User: One tyrosine on my target, a DUF7344 domain-containing protein from Halobacteriales, has both its ring and its backbone engaged by a 73-residue minibinder. What surrounds it?

Target: MLDTDAVFDVLAVRRRRYVLYALLEADGGLALADLAGLIAAAEASRPITAVAGACRRVAADLARTHLPALDREGLVEYDREREHASLADGHDRATSYLELASRYERPPTAATQGDTEPGR

Starting binder: MTPEEIAERVAKKTDGDKEKFKELFEEELKKAGYSPEITDNDIITALMYVIAKENGILPPSSSFLRKLKRLLA

In silico complex, binder last:
């Protein structure tokens, strides 16, 4: 557990905030590919179907850098073998910062992209 | 005036408006002799910090404002 300034430092990265926004709307977490799609769409301000190439790049970046950093700080639980991310018990330390930042950016909207298809 | 003091003052003057904050913050930093190559993420992060501090959400010390001072020096 790092000191209290570590949470702010981790959240000073847009993609990390976007991960948390998406997970806060998802009950039970998201597969890496779905999370990447939501983030790619939000960054482009386009439908998820229009950003397929960006999704792969975002997924790689999340898996290599951002999900491990969020996991280390106790904000996210990242299962590398299952490629699945969910909120960790400590995520409420981030909530106030996310509320403030969300006023100035367009958080991912999960409603139409929150796929319920089994088999993935 | 320090970059912290500039950010706090500009945030009050611009009443939380991001676009006005960005324009005035860059302008005031330039007047104070800094090189304001500030990204959109840096603007959001500065607003997040200043507003949270004003509302008593953050502890007094934050490494972001130390980073900002370093980048703007």
């Amino acid at each position: 557990m790092l000191d209290t300034d570590a949470v702010f430092d981790v959240l000073a990265v847009r993609r990390r905030r976007y991960v948390l926004y998406a997970l806060l709307e998802a009950d039970g977490g998201l597969a890496l590919a779905d999370l990447a799609g939501l983030i790619a769409a939000a960054e482009a301000s386009r439908p998820i179907t229009a950003v397929a190439g960006a999704c792969r790049r975002v997924a790689a970046d999340l898996a290599r850098t951002h999900l491990p950093a969020l996991d280390r700080e106790g904000l996210v639980e990242y299962d590398r073998e299952r490629e699945h991310a969910s909120l960790a018990d400590g995520h409420d330390r981030a909530t106030s910062y996310l509320e403030l930042a969300s006023r100035y950016e367009r958080p991912p909207t999960a409603a139409t992209q929150g796929d319920t298809e089994p088999g993935r | 005036m320090t970059p912290e003091e500039i950010a706090e003052r500009v945030a009050k003057k611009t009443d939380g408006d991001k676009e006005k904050f960005k324009e005035l913050f860059e302008e005031e930093l330039k007047k104070a002799g800094y090189s304001p190559e500030i990204t959109d993420n840096d603007i959001i992060t500065a607003l997040m910090y200043v507003i949270a501090k004003e509302n008593g959400i953050l502890p007094p010390s934050s490494s972001f404002l130390r980073k900002l001072k370093r980048l703007l020096a």

Model: That is the target's Y104, on a mostly helical site. Nearby are the target's Y97, L100 and A101, which form a hydrophobic surface with F8 and A12. R14, R17 and R103 supply positive charge, and D5 and D9 negative. The binder mainly uses its third helix and the following loop. All structures and binding changes here are predictions, not measurements.

User: Do the binder swaps Y49F, A52Q, L58E and S61G reduce affinity?

Model: Yes, predicted affinity falls sharply, and the starting design remains the parent, the best so far. The mutant cannot be placed reliably, so its contacts are unknown. L58E puts a charge where leucine lay against the target's F8 and Y97, and S61G removes a hydroxyl from a residue bonded to D5. Either could hurt, but no swap is isolated.

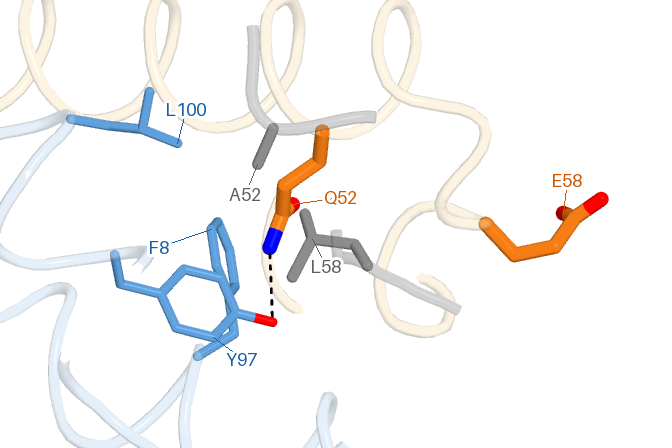
A52Q and L58E near the target's F8, Y97 and L100, with old side chains gray, new ones orange and target residues blue. In every panel, a dashed line is a polar contact in that particular model; only those that persist from model to model count as bonds in the text.

User: I only have budget for mutants that improve binding. Does M48V with I51E qualify?

Model: It qualifies: predicted binding goes up, and this becomes the parent. Both sit on the third helix. Methionine 48 touched the target's F8 and Y97, whereas valine nestles against Y97, L100 and A101. E51 keeps isoleucine's contacts with L100 and Y104, adding a salt bridge to R103 and a hydrogen bond to Y104. Glutamate plausibly suits this edge because it combines a nonpolar stem with a charged tip, though the swaps share the credit.

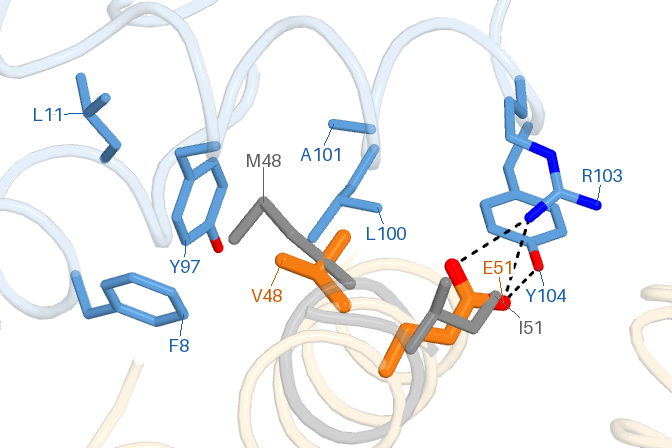
M48V and I51E beside the target's F8, Y97, L100, A101, R103 and Y104.

User: Do N41D, I43V, L58P and P59T bring stronger binding than that parent?

Model: Yes, stronger binding is predicted, and all four carry forward. N41 hydrogen-bonded to the target's R17; D41 makes that a salt bridge and keeps a bond to R14's backbone, a sensible match for a basic patch. In the loop, P58 trades leucine's contacts with T4 and F8 for a backbone hydrogen bond to Y97. T59 only grazes the target, and V43 makes no lasting contact.

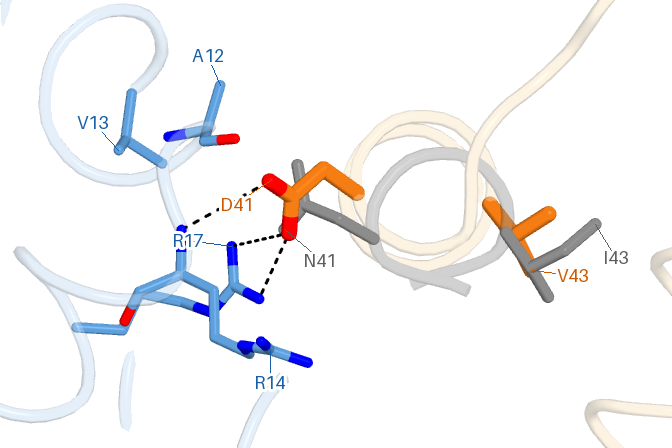
N41D and I43V with the target's A12, V13, R14 and R17.

User: Do E51A, P60V and K67A lower affinity?

Model: Yes, predicted affinity decreases, so the parent stays. A51 still touches the target's L100 but loses R103 and Y104. P60 rested against T4, D5 and F8, while valine keeps only D5, and the binder's P58 loses its bond to Y97. Position 67 has no stable contact either way, leaving 51 and 60 as the likelier causes.

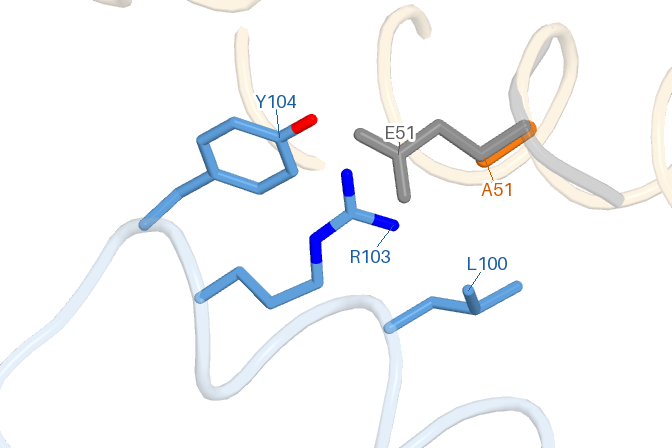
E51A next to the target's L100, R103 and Y104.

User: Is a mutant with I44D, Y49W, P60N and K67R worth my budget?

Model: No, predicted binding drops steeply, with no dependable model of the complex. In the parent, I44 lies against the target's R17, A101 and E105. Aspartate there would shed nonpolar surface and could repel E105. The loop proline also goes, so the blame is unresolved.

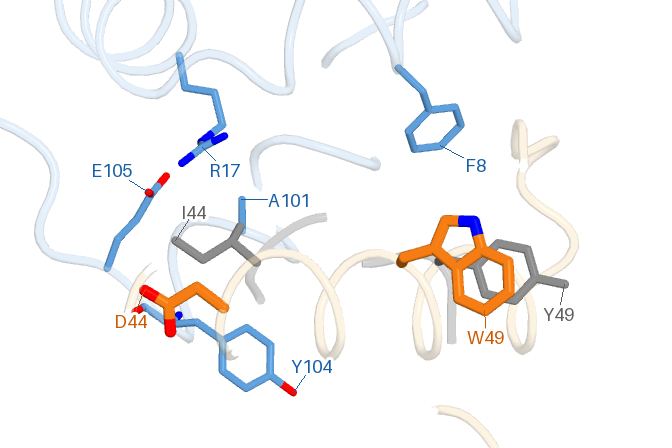
I44D and Y49W near the target's F8, R17, A101, Y104 and E105.

User: Does Y49W with P60M bind more strongly than the parent?

Model: No, modelled binding weakens. W49 meets the target's F8 more fully than tyrosine did, but M60 merely brushes T4 and D5 and leaves F8. The bond from the binder's P58 to Y97 disappears again. Proline's rigid ring at 60 may help hold this loop in place.

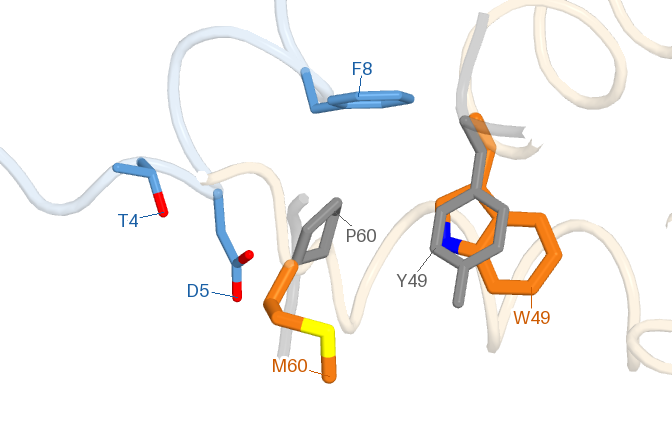
P60M and Y49W with the target's T4, D5 and F8.

User: Do A11F and I57L cost affinity?

Model: No, predicted affinity increases, making this the new parent. In the loop, L57 keeps isoleucine's contact with the target's Y97 and adds S96, perhaps because its different branching fits better. F11, on the first helix, just reaches Y104, which alanine did not. The binder's K67 also gains a salt bridge to D9. Which change matters most is unclear.

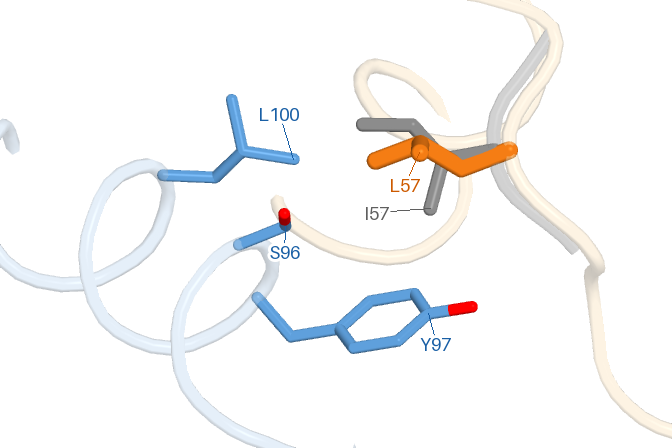
I57L beside the target's S96, Y97 and L100.

User: Do K18V, I44Y, T45V and L57H qualify for my budget?

Model: They don't; predicted binding is far lower. V18, on the second helix, still touches the target's Y104 but loses lysine's hydrogen bond to its backbone. Y44 bonds to that backbone instead, abandoning R17 and A101. H57 keeps Y97 but loses S96, and V45 firms up a light contact with A12. The new contacts apparently cannot repay the losses.

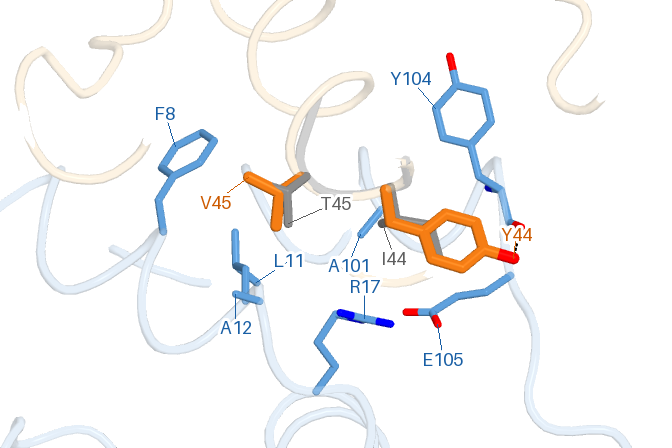
I44Y and T45V among the target's F8, A12, R17, A101, Y104 and E105.

User: Do P36G, D42G and N55E strengthen binding?

Model: Yes, predicted binding is stronger, and these swaps join the parent. N55, late in the third helix, only skimmed the target's L100. E55 forms a salt bridge with R103, joining E51 there, while the binder's K67 loses its bridge to D9. The new ion pair is the visible gain, but positions 36 and 42, which have no lasting target contact, could act through the binder's shape or charge.

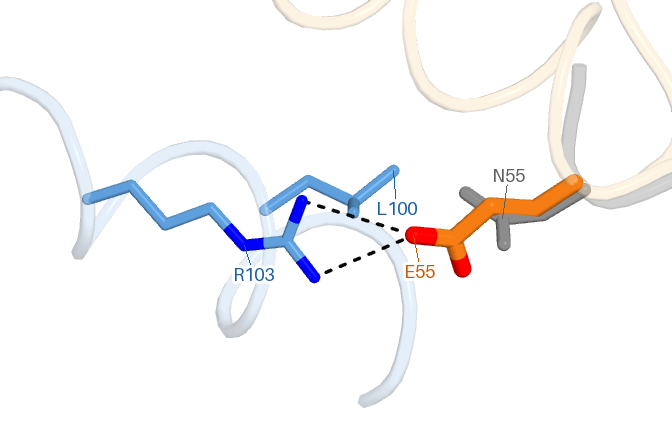
N55E with the target's L100 and R103.

User: Do D41S, A52L, P58N and P60G reduce affinity?

Model: Yes, computed affinity falls a long way. S41 hydrogen-bonds to the target's R17 but loses the salt bridge and aspartate's hold on A12, V13 and R14. N58 loses the bond to Y97, G60 leaves F8, and L52 moves from Y97 to F8 and L100. Removing these prolines probably also loosens the loop.

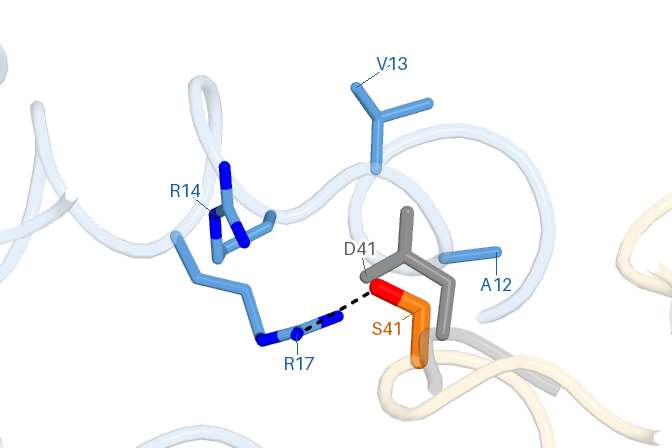
D41S facing the target's A12, V13, R14 and R17.

User: Would E51G, L57M and L68K earn a place in my budget?

Model: No, predicted binding is flat, so the parent stands. G51 gives up the target's R103 and Y104, while M57 keeps S96 and Y97 and adds L100. K68 loses leucine's faint contacts with D9 and A12. Methionine may compensate, or E51 may matter less now that the parent has E55.

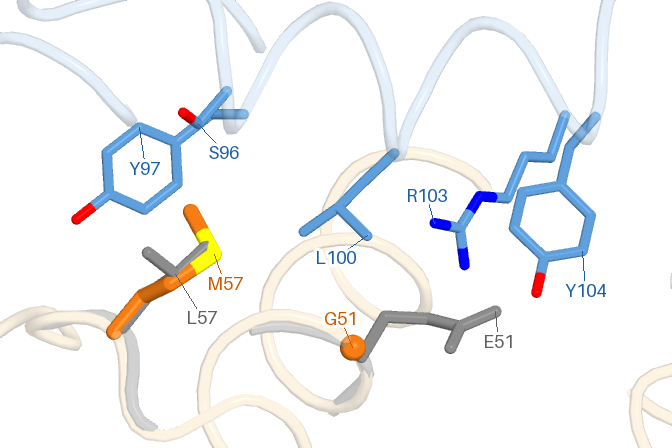
L57M and E51G around the target's S96, Y97, L100, R103 and Y104.

User: Does D41E with V48W outdo the parent?

Model: No, predicted binding is much weaker. E41 keeps the bond to the target's R14 backbone but loses the R17 salt bridge, so charge alone seems insufficient. W48 retains valine's F8, Y97, L100 and A101 and adds L11, A12 and a bond to Y97's backbone. Yet the binder's K18 leaves Y104 and I44 leaves R17, suggesting that the bulky ring shifts the binder.

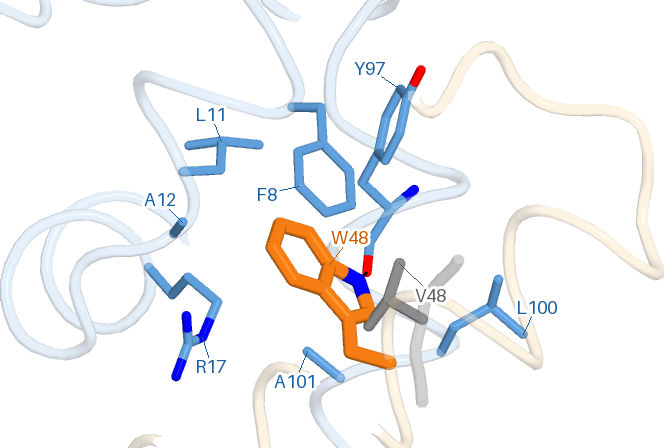
V48W amid the target's F8, L11, A12, Y97, L100 and A101.

User: Do A52L and S61D weaken affinity?

Model: Yes, predicted affinity declines. L52 again trades the target's Y97 for F8 and L100, and the binder's L57 and P58 lose Y97 too. D61 keeps the backbone bond to D5 but loses serine's additional hydrogen bond, and places an acid beside an acid. Either swap could unsettle the loop.

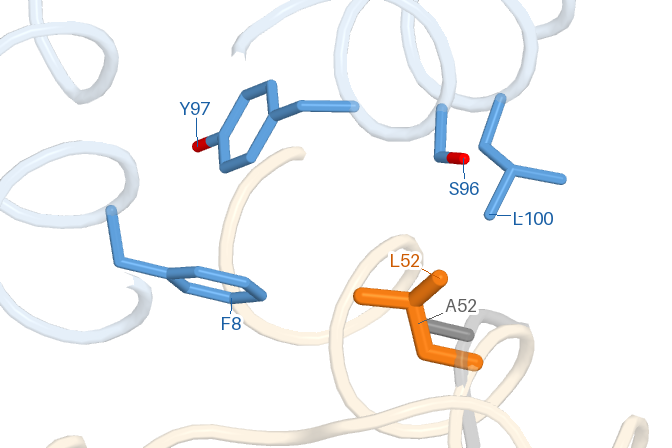
A52L near the target's F8, S96, Y97 and L100.

User: Does Y49F with A52W meet my budget rule?

Model: It doesn't; modelled binding holds level. F49 sits more firmly against the target's F8, and W52 spreads beyond Y97 to T4, F8, S96 and L100. However, the binder's L57 loses S96 and Y97, so tryptophan seems largely to replace a neighbor's contacts. Size alone evidently does not explain the leucine results at 52.

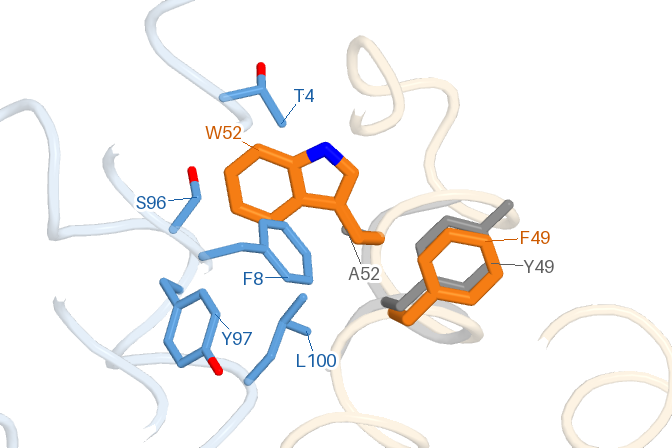
A52W and Y49F against the target's T4, F8, S96, Y97 and L100.

User: Do E55D and L57F give tighter binding than the parent?

Model: No, predicted binding about matches it. The shorter D55 loses the salt bridge to the target's R103, while F57 keeps S96 and Y97 and adds L100. The effects may cancel, or both may be small.

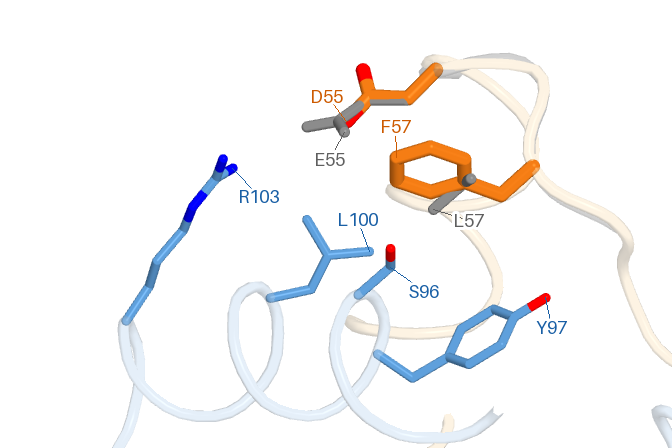
L57F and E55D with the target's S96, Y97, L100 and R103.

User: Do E51R, E55Y and R70Y diminish affinity?

Model: No, predicted affinity is steady, and the parent is kept. R51 still touches the target's L100 and hydrogen-bonds to Y104, despite bringing positive charge near R103. Y55 rests on L100 and hydrogen-bonds to R103. In the binder's tail, Y70 covers A12 and V13 as arginine did. The R103 salt bridges therefore look replaceable.

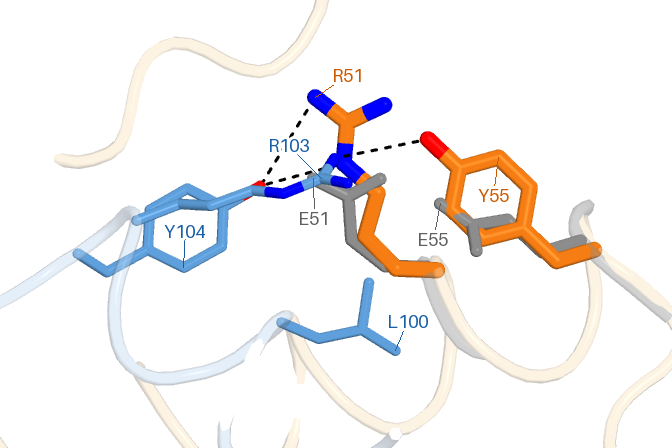
E51R and E55Y beside the target's L100, R103 and Y104.

User: Should I spend on E51Y with P60N?

Model: No, predicted binding goes down heavily. Y51 touches the target's L100 and hydrogen-bonds to R103 but leaves Y104, and the binder's E55 loses its salt bridge. N60 lets go of D5 and F8, and the distant D41 loses its bond to R14. Since other mutants tolerate losing E51, the missing proline is a reasonable suspect, though tyrosine may contribute.

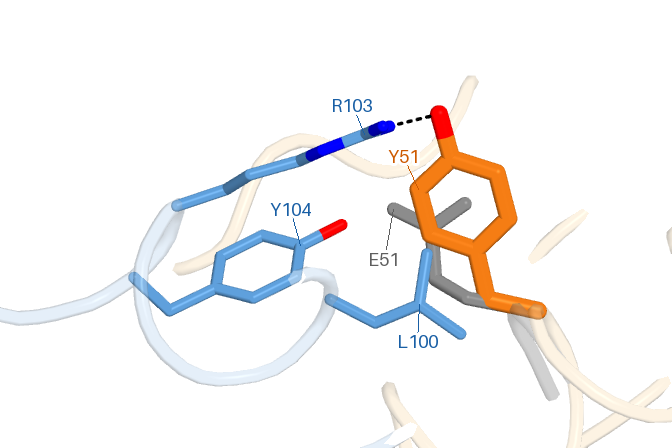
E51Y near the target's L100, R103 and Y104.

User: Do F11W, I44L and L57F improve on the parent?

Model: No, predicted binding weakens. W11 grazes the target's Y104 as phenylalanine did. L44 keeps R17 and A101 but exchanges E105 for Y104. F57 again adds L100, while the binder's E55 loses R103. These modest shifts do not clearly explain the decline.

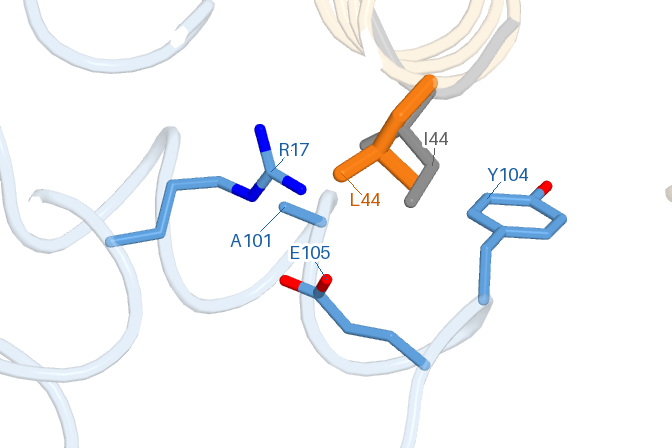
I44L with the target's R17, A101, Y104 and E105.

User: Which design is best overall, and what does this target want?

Model: The parent formed by P36G, D42G and N55E is best. It also carries A11F, N41D, I43V, M48V, I51E, I57L, L58P and P59T, and is predicted to bind far better than the start, with a confidently modelled interface.

Final binder: MTPEEIAERVFKKTDGDKEKFKELFEEELKKAGYSGEITDDGVITALVYVEAKEEGLPTPSSSFLRKLKRLLA

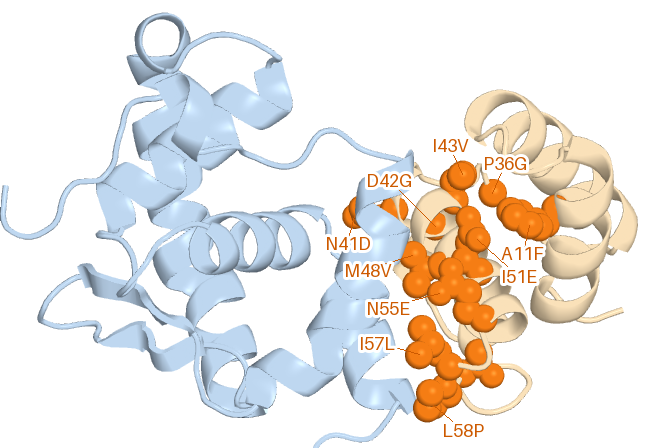
The final complex, with the target pale blue, the binder pale orange and side chains that differ from the start as orange spheres.

The predictions favor compact hydrophobic side chains at the center: the binder's V48 against the target's F8, Y97, L100 and A101, with I44 reaching R17, A101 and E105. On one side they favor the short acid D41 at R14 and R17. The binder's K18 and L47 hold Y104. E51 and E55 suit R103, though other residues can do about as well.

In the binder's loop, they favor a hydrophobic residue at 57 over S96 and Y97, P58 bonded to Y97, P60 and F64 against F8, and S61 bonded to D5. Enlarging A52 brings no predicted gain.

Because swaps come in groups, the cautions are inferences. The predictions argue against tryptophan at 48, an acid at 61, and replacing D41, I44 or especially P60, whose every replacement appears in a mutant with weaker predicted binding.